The target was a DUF1902 domain-containing protein from Methylococcaceae: MATIFVIDVSVCEGVWTAECDELGLVTEAASYDELTKRAGAIAPELAELNHVDLDSDSIRLRFSHEQSFNRLAG

The starting antibody Fv, numbered sequentially along each chain (H: heavy, L: light; target residues unprefixed), was: VH: QVQLKESGPGLVAPSQSLSITCTVSGFSLTDYVVHWVRQPPGKGLEWLGVIQVLGTTKYNSALMSRVSISKDNSKSQVFLKMKSLQTDDTAMYYCARGPEYYSAYYYIMDYWGQGTSVTVSS VL: QAVVTQESALTTSPGETVTLTCRSSTGAVTGVHFANWVQEKPDHLFTGLIGGTNNRFPGVPARFSGSLIGDKAALTITGAQTEDEAIYFCALYPKRNLVFGGGTKLTVL

This is the structural model for those sequences.
């Protein structure tokens, strides 16, 4: 059974931020695509640090982001 | 060799603003995160905030309305601004190098500056 | 508001093993608290030792190690030396803020 970690995503002035309290994950990137790659690269290490006894292939990340439609029109 | 050095005003009047500059060498601000920390006389350390490689910031929630961190990568400088100073803002102020951009260990601090003394007094 | 608590003072001797602890008022310390250990020597000379619970920074002597013991973060000095006499701060990230403990004064007699 895969363990799902919810990654909270935000963007401010063109910089994307990811946070996950369950993993202690905090990172940033210049794009959403780059952000998801960075979060995926570091999440297994953080899961291991927090004594989550998982195969690395059983970790799933759910990226959650909410945007105002008017902000995207800019 | 990695170095950080703080430079500030020394003495500030109450209700005025503080500006401190952290000049770094031996590493690039495009590679590393930088933290700000202070130590009031005879007391422990207080984290003020952090600026990340791409410029996003996080602040101590107790101070976030008064604290602003920014940087100039080309000058290797990180700036701390605080407004509405009171006498209990008297402290040694430090910048400290945080993690490399690709590190999973977001809230680490390995190299510290020597600190700069700020006194808030009439 | 989280409070991080450390022993105020500990005394050890050269060659002995000593363990400093770091507790959070919010509950058990885990890896998500990113325990940091920082050494302060006179005058205001701060050096990072360990971050992320157990990650020893480059150049830090191998006698320093970090761990979780029970509900606390711990810094263990295996074979203490006289130059280890210093104040040791831990910092935890329990939520939203990085919070420092009050520091432990380690005396090496």
């Amino acid at each position: 059974m895969a363990t799902i970690f919810v990654i909270d995503v935000s963007v401010c002035e063109g910089v994307w931020t990811a946070e996950c309290d369950e993993l202690g994950l905090v990172t940033e990137a210049a794009s959403y695509d780059e952000l998801t790659k960075r979060a995926g690269a570091i999440a297994p290490e953080l899961a291991e640090l927090n004594h989550v006894d998982l195969d690395s292939d059983s970790i799933r990340l759910r990226f959650s982001h909410e945007q105002s439609f008017n902000r995207l029109a800019g | 060799q990695v170095q950080l050095k703080e430079s500030g005003p020394g003495l500030v009047a109450p209700s005025q603003s503080l500006s401190i500059t952290c000049t770094v060498s031996g590493f690039s601000l495009t590679d590393y995160v930088v933290h700000w920390v202070r130590q009031p006389p005879g007391k422990g350390l207080e984290w003020l905030g952090v600026i990340q490689v791409l410029g996003t910031t996080k602040y101590n929630s107790a101070l976030m309305s008064r604290v602003s961190i920014s940087k100039d990568n080309s000058k290797s400088q990180v700036f701390l601004k605080m407004k509405s100073l009171q006498t209990d803002d008297t402290a040694m102020y430090y910048c400290a190098r945080g993690p490399e951009y690709y590190s999973a260990y977001y809230y680490i601090m390995d190299y510290w500056g020597q600190g700069t003394s700020v006194t808030v007094s009439s | 508001q989280a409070v991080v608590t450390q022993e105020s003072a500990l005394t050890t001797s050269p060659g002995e093993t000593v363990t400093l602890t770091c507790r959070s008022s919010t509950g058990a310390v885990t890896g998500v608290h990113f325990a940091n250990w920082v050494q302060e020597k006179p005058d205001h000379l701060f050096t990072g030792l360990i971050g992320g619970t157990n990650n020893r920074f480059p150049g830090v002597p191998a006698r320093f190690s970090g761990s979780l013991i029970g509900d606390k973060a711990a810094l263990t000095i295996t074979g203490a030396q006289t130059e280890d006499e210093a104040i040791y701060f831990c910092a935890l990230y329990p939520k939203r803020n990085l919070v420092f403990g009050g520091g432990t004064k380690l005396t090496v007699l």

Every structure and outcome here is a computed prediction, untested by experiment.

The first design replaced Q with F at position H:52 and L with V at L:98. The glutamine had rested against E28, while the leucine had no stable contact. The variant was a keeper, predicted to bind better, and became the current lead. H:F52 reached V26 as well as E28, and H:T56 gained a hydrogen bond to T17, although L:G31 lost one to N50. Covering the hydrophobic V26 seemed the likeliest benefit, but the replacements were not tested separately.

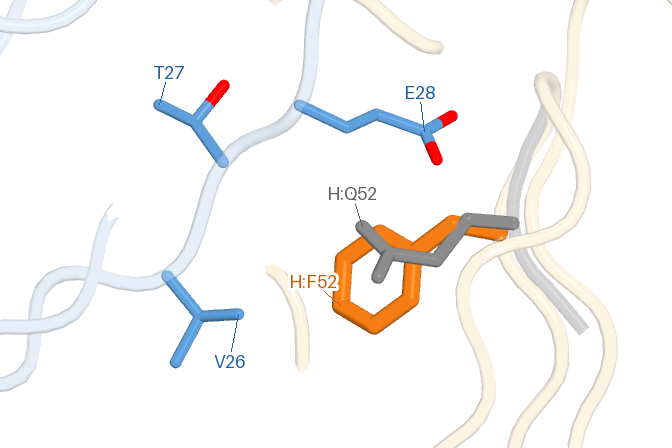
Q to F at H:52 near V26, T27 and E28, with the old side chain gray, the new one orange and target residues blue. Here and below, any dashes link polar atoms that lie close in one sampled model; a bond that most other predictions lack is treated as absent in the text.

Next came Y to P at H:106, which had lain against V26, and V to I at L:32, which had touched L23 and N50. This design gained predicted affinity, and both replacements were kept. The proline only grazed G24 and V26, and the isoleucine retained N50, so the contacts did not explain the gain.

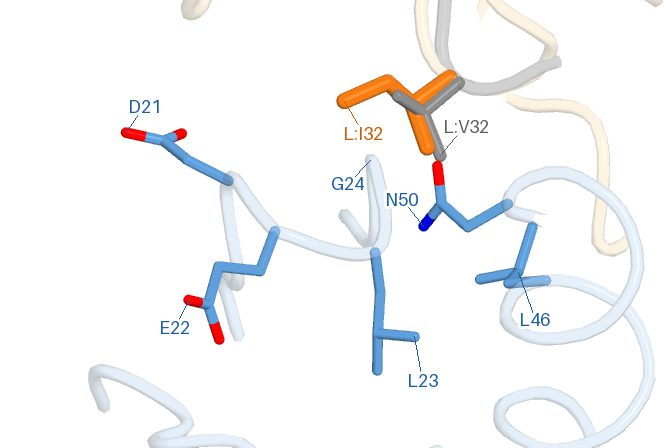
V to I at L:32, near L23, G24 and N50.

K to F at H:58 removed a salt bridge to E19, and I to A at H:108 shortened a side chain with no stable contact. Modelled binding resembled that of the current lead, which stayed in place. The ring lay against E19 and V26, perhaps compensating for that bridge and for those that L:R96 lost to D8 and D21.

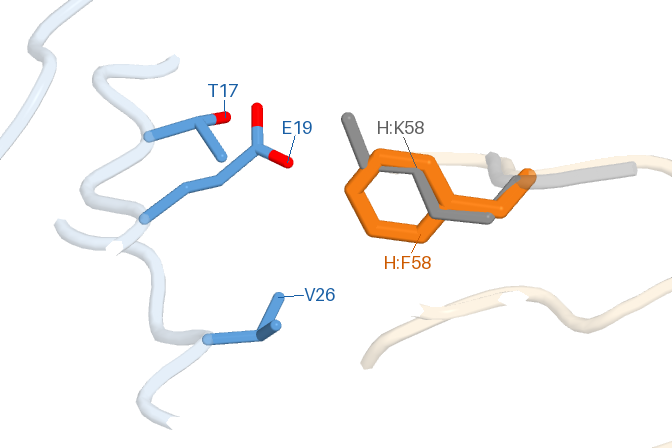
K to F at H:58, with T17, E19 and V26.

In CDR-L3, Y to G at L:93 was paired with P to Y at L:94. The tyrosine had brushed V26, and the proline had no regular partner. This binder was predicted to underperform the current lead and was set aside. Neither new residue engaged the target, and L:R96 lost its bridge to D8. Adding glycine while removing proline may have loosened the loop.

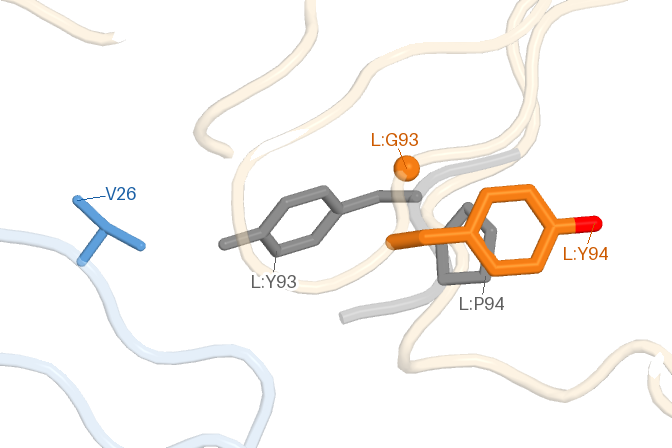
Y to G at L:93 and P to Y at L:94, with V26.

The next design combined L to F at H:54, which had packed against V15, E28 and A29, with K to T at H:58, the partner of E19. Here computed binding got worse, and the pair was discarded. The phenylalanine traded A29 for A30, the threonine made no lasting contact, and L:R96 lost D8. Unlike phenylalanine at H:58, threonine offered nothing for the lost bridge, though the bulkier H:54 could also have contributed.

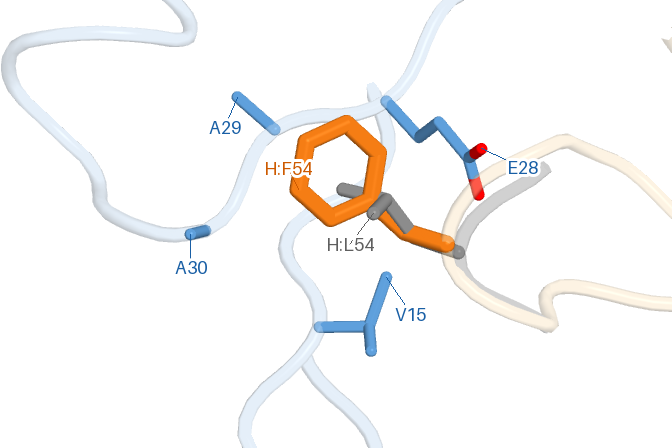
L to F at H:54, with V15, E28, A29 and A30.

Y to F at H:107, which sat against V26, came with R to N at L:96, which had bridged D8, E19 and D21. Predicted binding afterward was about the same, so the current lead stood. H:F107 kept V26 and L:Y93 settled against it, while the asparagine scarcely reached E19. Exposed salt bridges often yield little net energy, which might explain the tolerance.

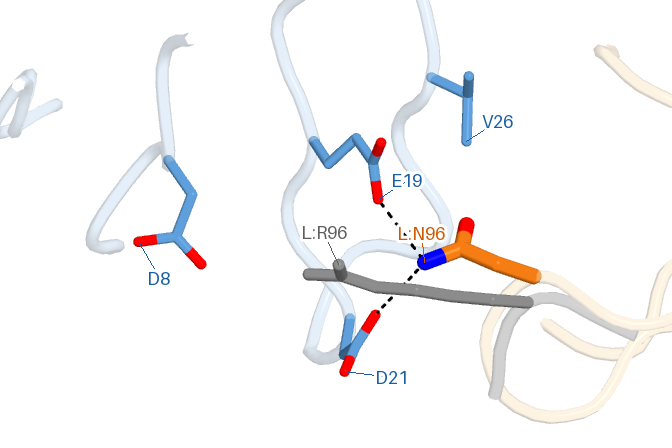
R to N at L:96, with D8, E19, D21 and V26.

Then came F to R at H:52 and G to F at L:31. The old ring had covered V26 and E28, and the glycine had skimmed L49. This variant was dropped, with far worse modelled binding. The arginine touched only V26, and L:F31 met the target's N50 and H51. The pose shifted, costing hydrogen bonds from H:T56 and H:Y101 to the target's strands. Either charge against V26 or bulk at L:31 could have displaced the binder.

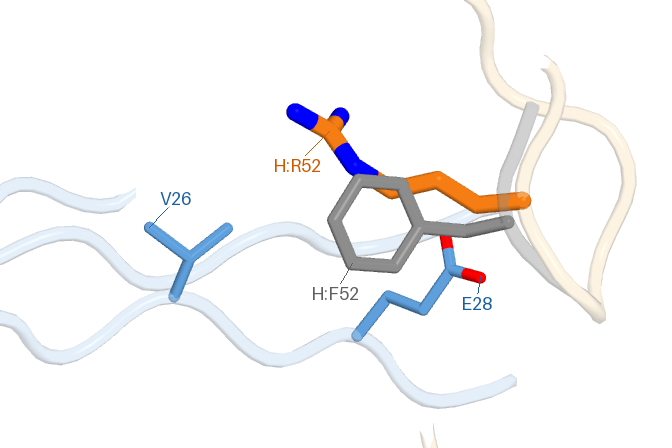
F to R at H:52, with V26 and E28.

V to H at H:53, whose backbone bonded to E28, accompanied Y to Q at H:102, which lightly touched R38 and I42. The variant lost predicted affinity and was not kept. The glutamine remained peripheral, and the histidine added packing and a hydrogen bond to E28, but H:Y101 lost its hold on that residue. The histidine may have displaced a more useful interaction.

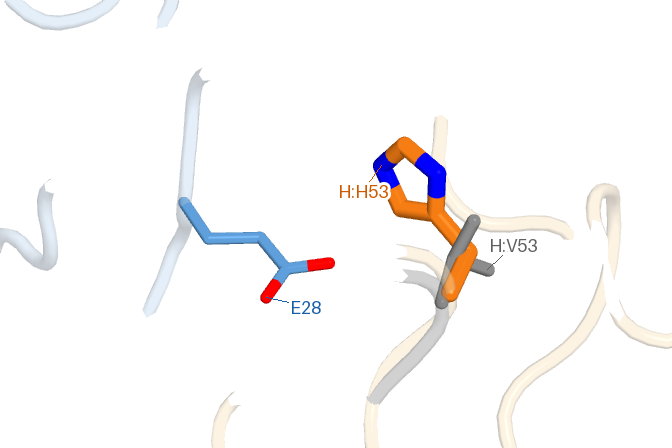
V to H at H:53, beside E28.

Within CDR-H3, Y to W at H:105 removed a hydrogen bond to E45, and Y to V at H:107 removed a ring from V26. Computed binding resembled that of the current lead, which was retained. The tryptophan leaned on L49, and the valine made no stable contact. Apparently neither tyrosine was indispensable, though the effects might have cancelled.

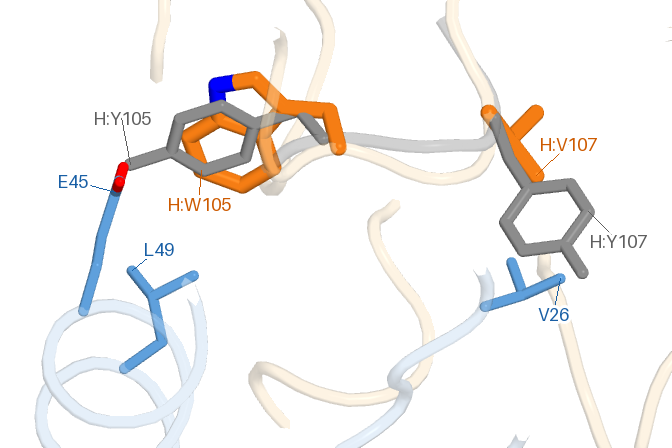
Y to W at H:105 and Y to V at H:107, with V26, E45 and L49.

L to N at H:54 was tried with Y to F at L:93. The leucine had covered V15, E28 and A29, whereas the tyrosine only grazed V26. The binder was predicted to underperform the current lead by a wide margin and was rejected. It could not be placed reliably on the target. A polar amide against V15 and A29 seemed a likelier cause than the missing hydroxyl.

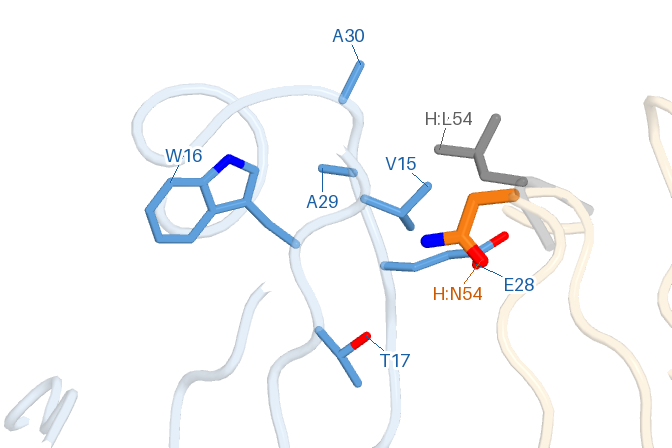
L to N at H:54, laid onto the earlier pose near V15, E28 and A29.

In CDR-L1, G to S at L:31 and I to F at L:32 changed residues that had brushed L49 and rested on N50, respectively. With these, modelled binding got worse, and neither was kept. The serine touched N50 and the ring spread over E22, L23 and N50, while H:Y105 lost its bond to E45. The added contacts brought no benefit, possibly because larger residues disturbed the fit along the helix.

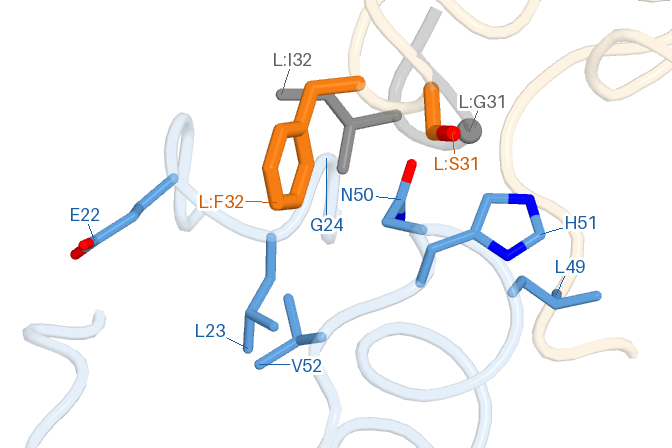
G to S at L:31 and I to F at L:32, near E22, L23, L49 and N50.

Another design paired L to N at H:54, the contact for V15, E28 and A29, with F to L at L:34, which had packed against G24, L46 and L49. Predicted binding afterward was far weaker, and the design was abandoned. Again no trustworthy pose emerged. The shared asparagine became the main suspect, although it was never tested alone.

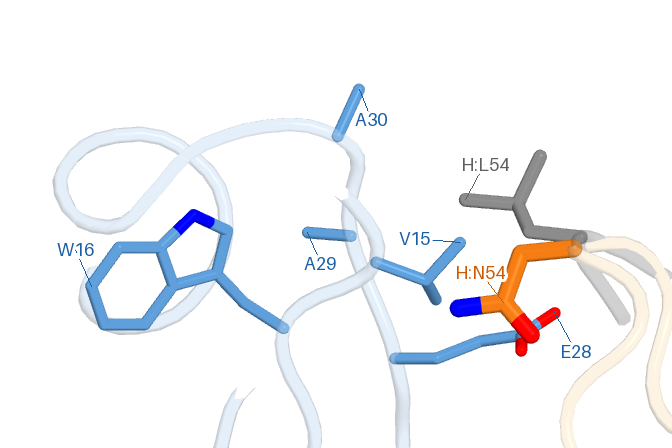
L to N at H:54, superposed on the earlier pose beside V15, A29 and A30.

F to I at H:52 and F to W at L:34 altered two rings, one on V26 and E28, the other on G24, L46 and L49. This was one to drop, predicted to bind far worse. The isoleucine lost V26, the tryptophan kept only L46, and the bond from H:Y105 to E45 disappeared. Both residues remained hydrophobic, suggesting that shape mattered at one or both sites.

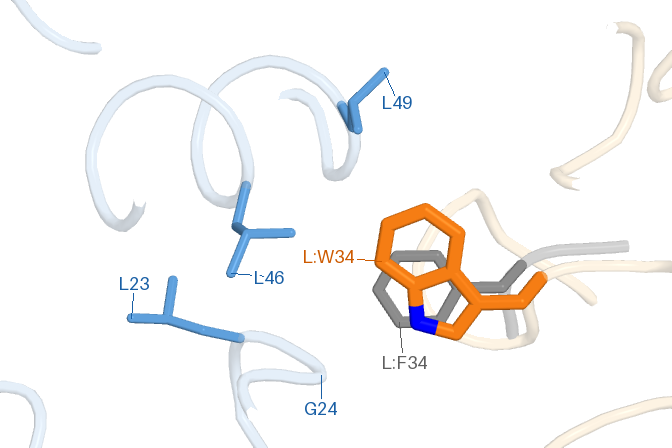
F to W at L:34, with L23, G24, L46 and L49.

P to I at H:106, which had skimmed G24 and V26, came with R to Y at L:96, the partner of D8, E19 and D21. The variant lost computed affinity and was set aside. The tyrosine bonded to D21, the isoleucine found no partner, and the pose moved. H:E100 gained a bridge to R38, but H:Y101 lost its bonds to E28 and R38. Since asparagine had been tolerated at L:96, lost proline rigidity or the tyrosine's bulk seemed likelier causes than lost charge.

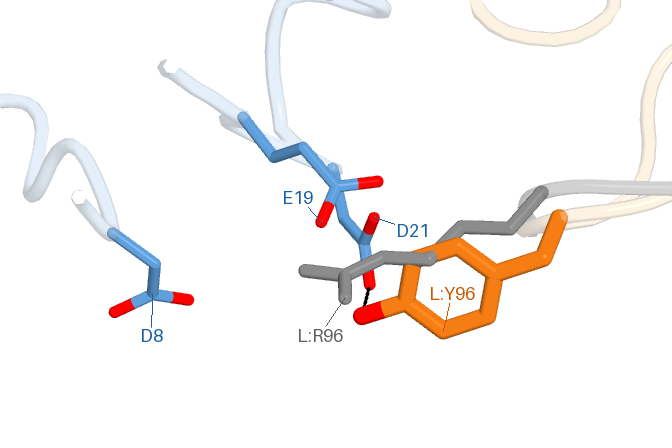
R to Y at L:96, with D8, E19 and D21.

V to R at H:33 and N to S at L:54 changed two residues without stable target contacts. Predicted binding surpassed that of the current lead, and both were carried forward. The arginine just reached V26 and T27, the serine stayed clear, and H:Y101 lost its packing against E28. Positive charge might have suited this acidic surface, but the contacts offered no clear explanation.

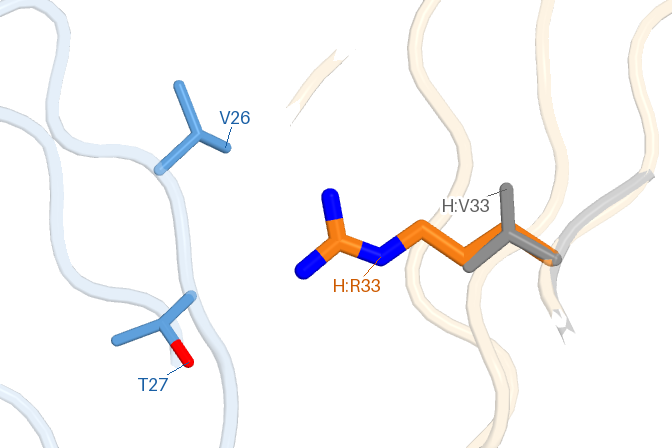
V to R at H:33, with V26 and T27.

On that background, K to F at H:58 was combined with Y to G at L:93, removing a bridge to E19 and light contacts with G24 and V26. The binder matched the current lead in the predictions and was not adopted. The ring again covered E19 and V26, while L:R96 lost its bridges to D8 and D21. Tolerance of glycine here hinted that the earlier CDR-L3 loss involved P to Y at L:94.

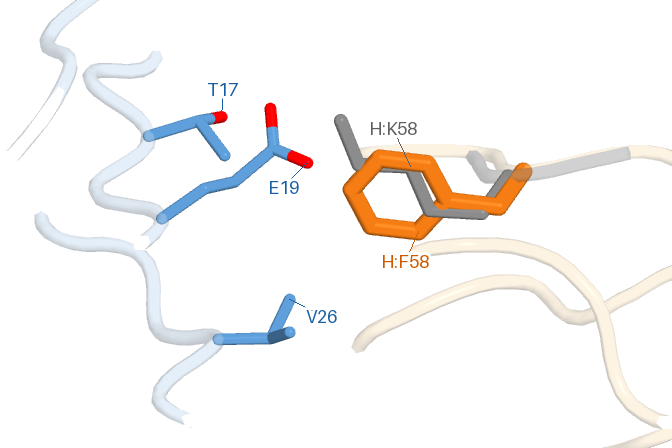
K to F at H:58, beside T17, E19 and V26.

The best design, predicted to bind far better than the start, carried H:R33, H:F52, H:P106, L:I32, L:S54 and L:V98: VH: QVQLKESGPGLVAPSQSLSITCTVSGFSLTDYRVHWVRQPPGKGLEWLGVIFVLGTTKYNSALMSRVSISKDNSKSQVFLKMKSLQTDDTAMYYCARGPEYYSAYPYIMDYWGQGTSVTVSS VL: QAVVTQESALTTSPGETVTLTCRSSTGAVTGIHFANWVQEKPDHLFTGLIGGTSNRFPGVPARFSGSLIGDKAALTITGAQTEDEAIYFCALYPKRNVVFGGGTKLTVL

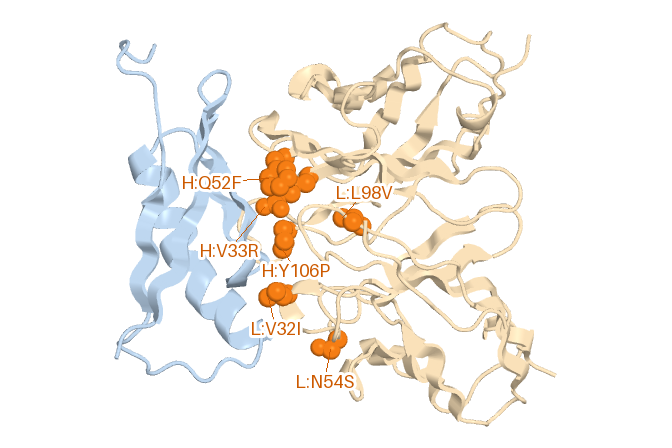
The final complex, with the target pale blue, the binder pale orange and side chains that differ from the start as orange spheres.

Overall, the predictions favored well-fitted hydrophobic side chains on the target's strands: phenylalanine at H:52 over V26, and leucine at H:54 against V15 and A29. Around them, H:V53, H:L54, H:T56 and H:Y101 hydrogen-bonded to E28. On the helical side, they favored phenylalanine at L:34 against G24 and L46, and isoleucine at L:32 by N50, with H:A104 and an aromatic H:105 covering the helix. Proline at H:106 and arginine at H:33 each arrived in an improving pair. H:K58 and L:R96 complemented the acidic patch, although phenylalanine and asparagine, respectively, were tolerated. With the caveat that replacements always came in pairs, the predictions argued against polar residues at H:52 or H:54, reshaping the rings at H:52 and L:34, extra bulk at L:31, and changes that pulled H:Y101 off the backbone of E28.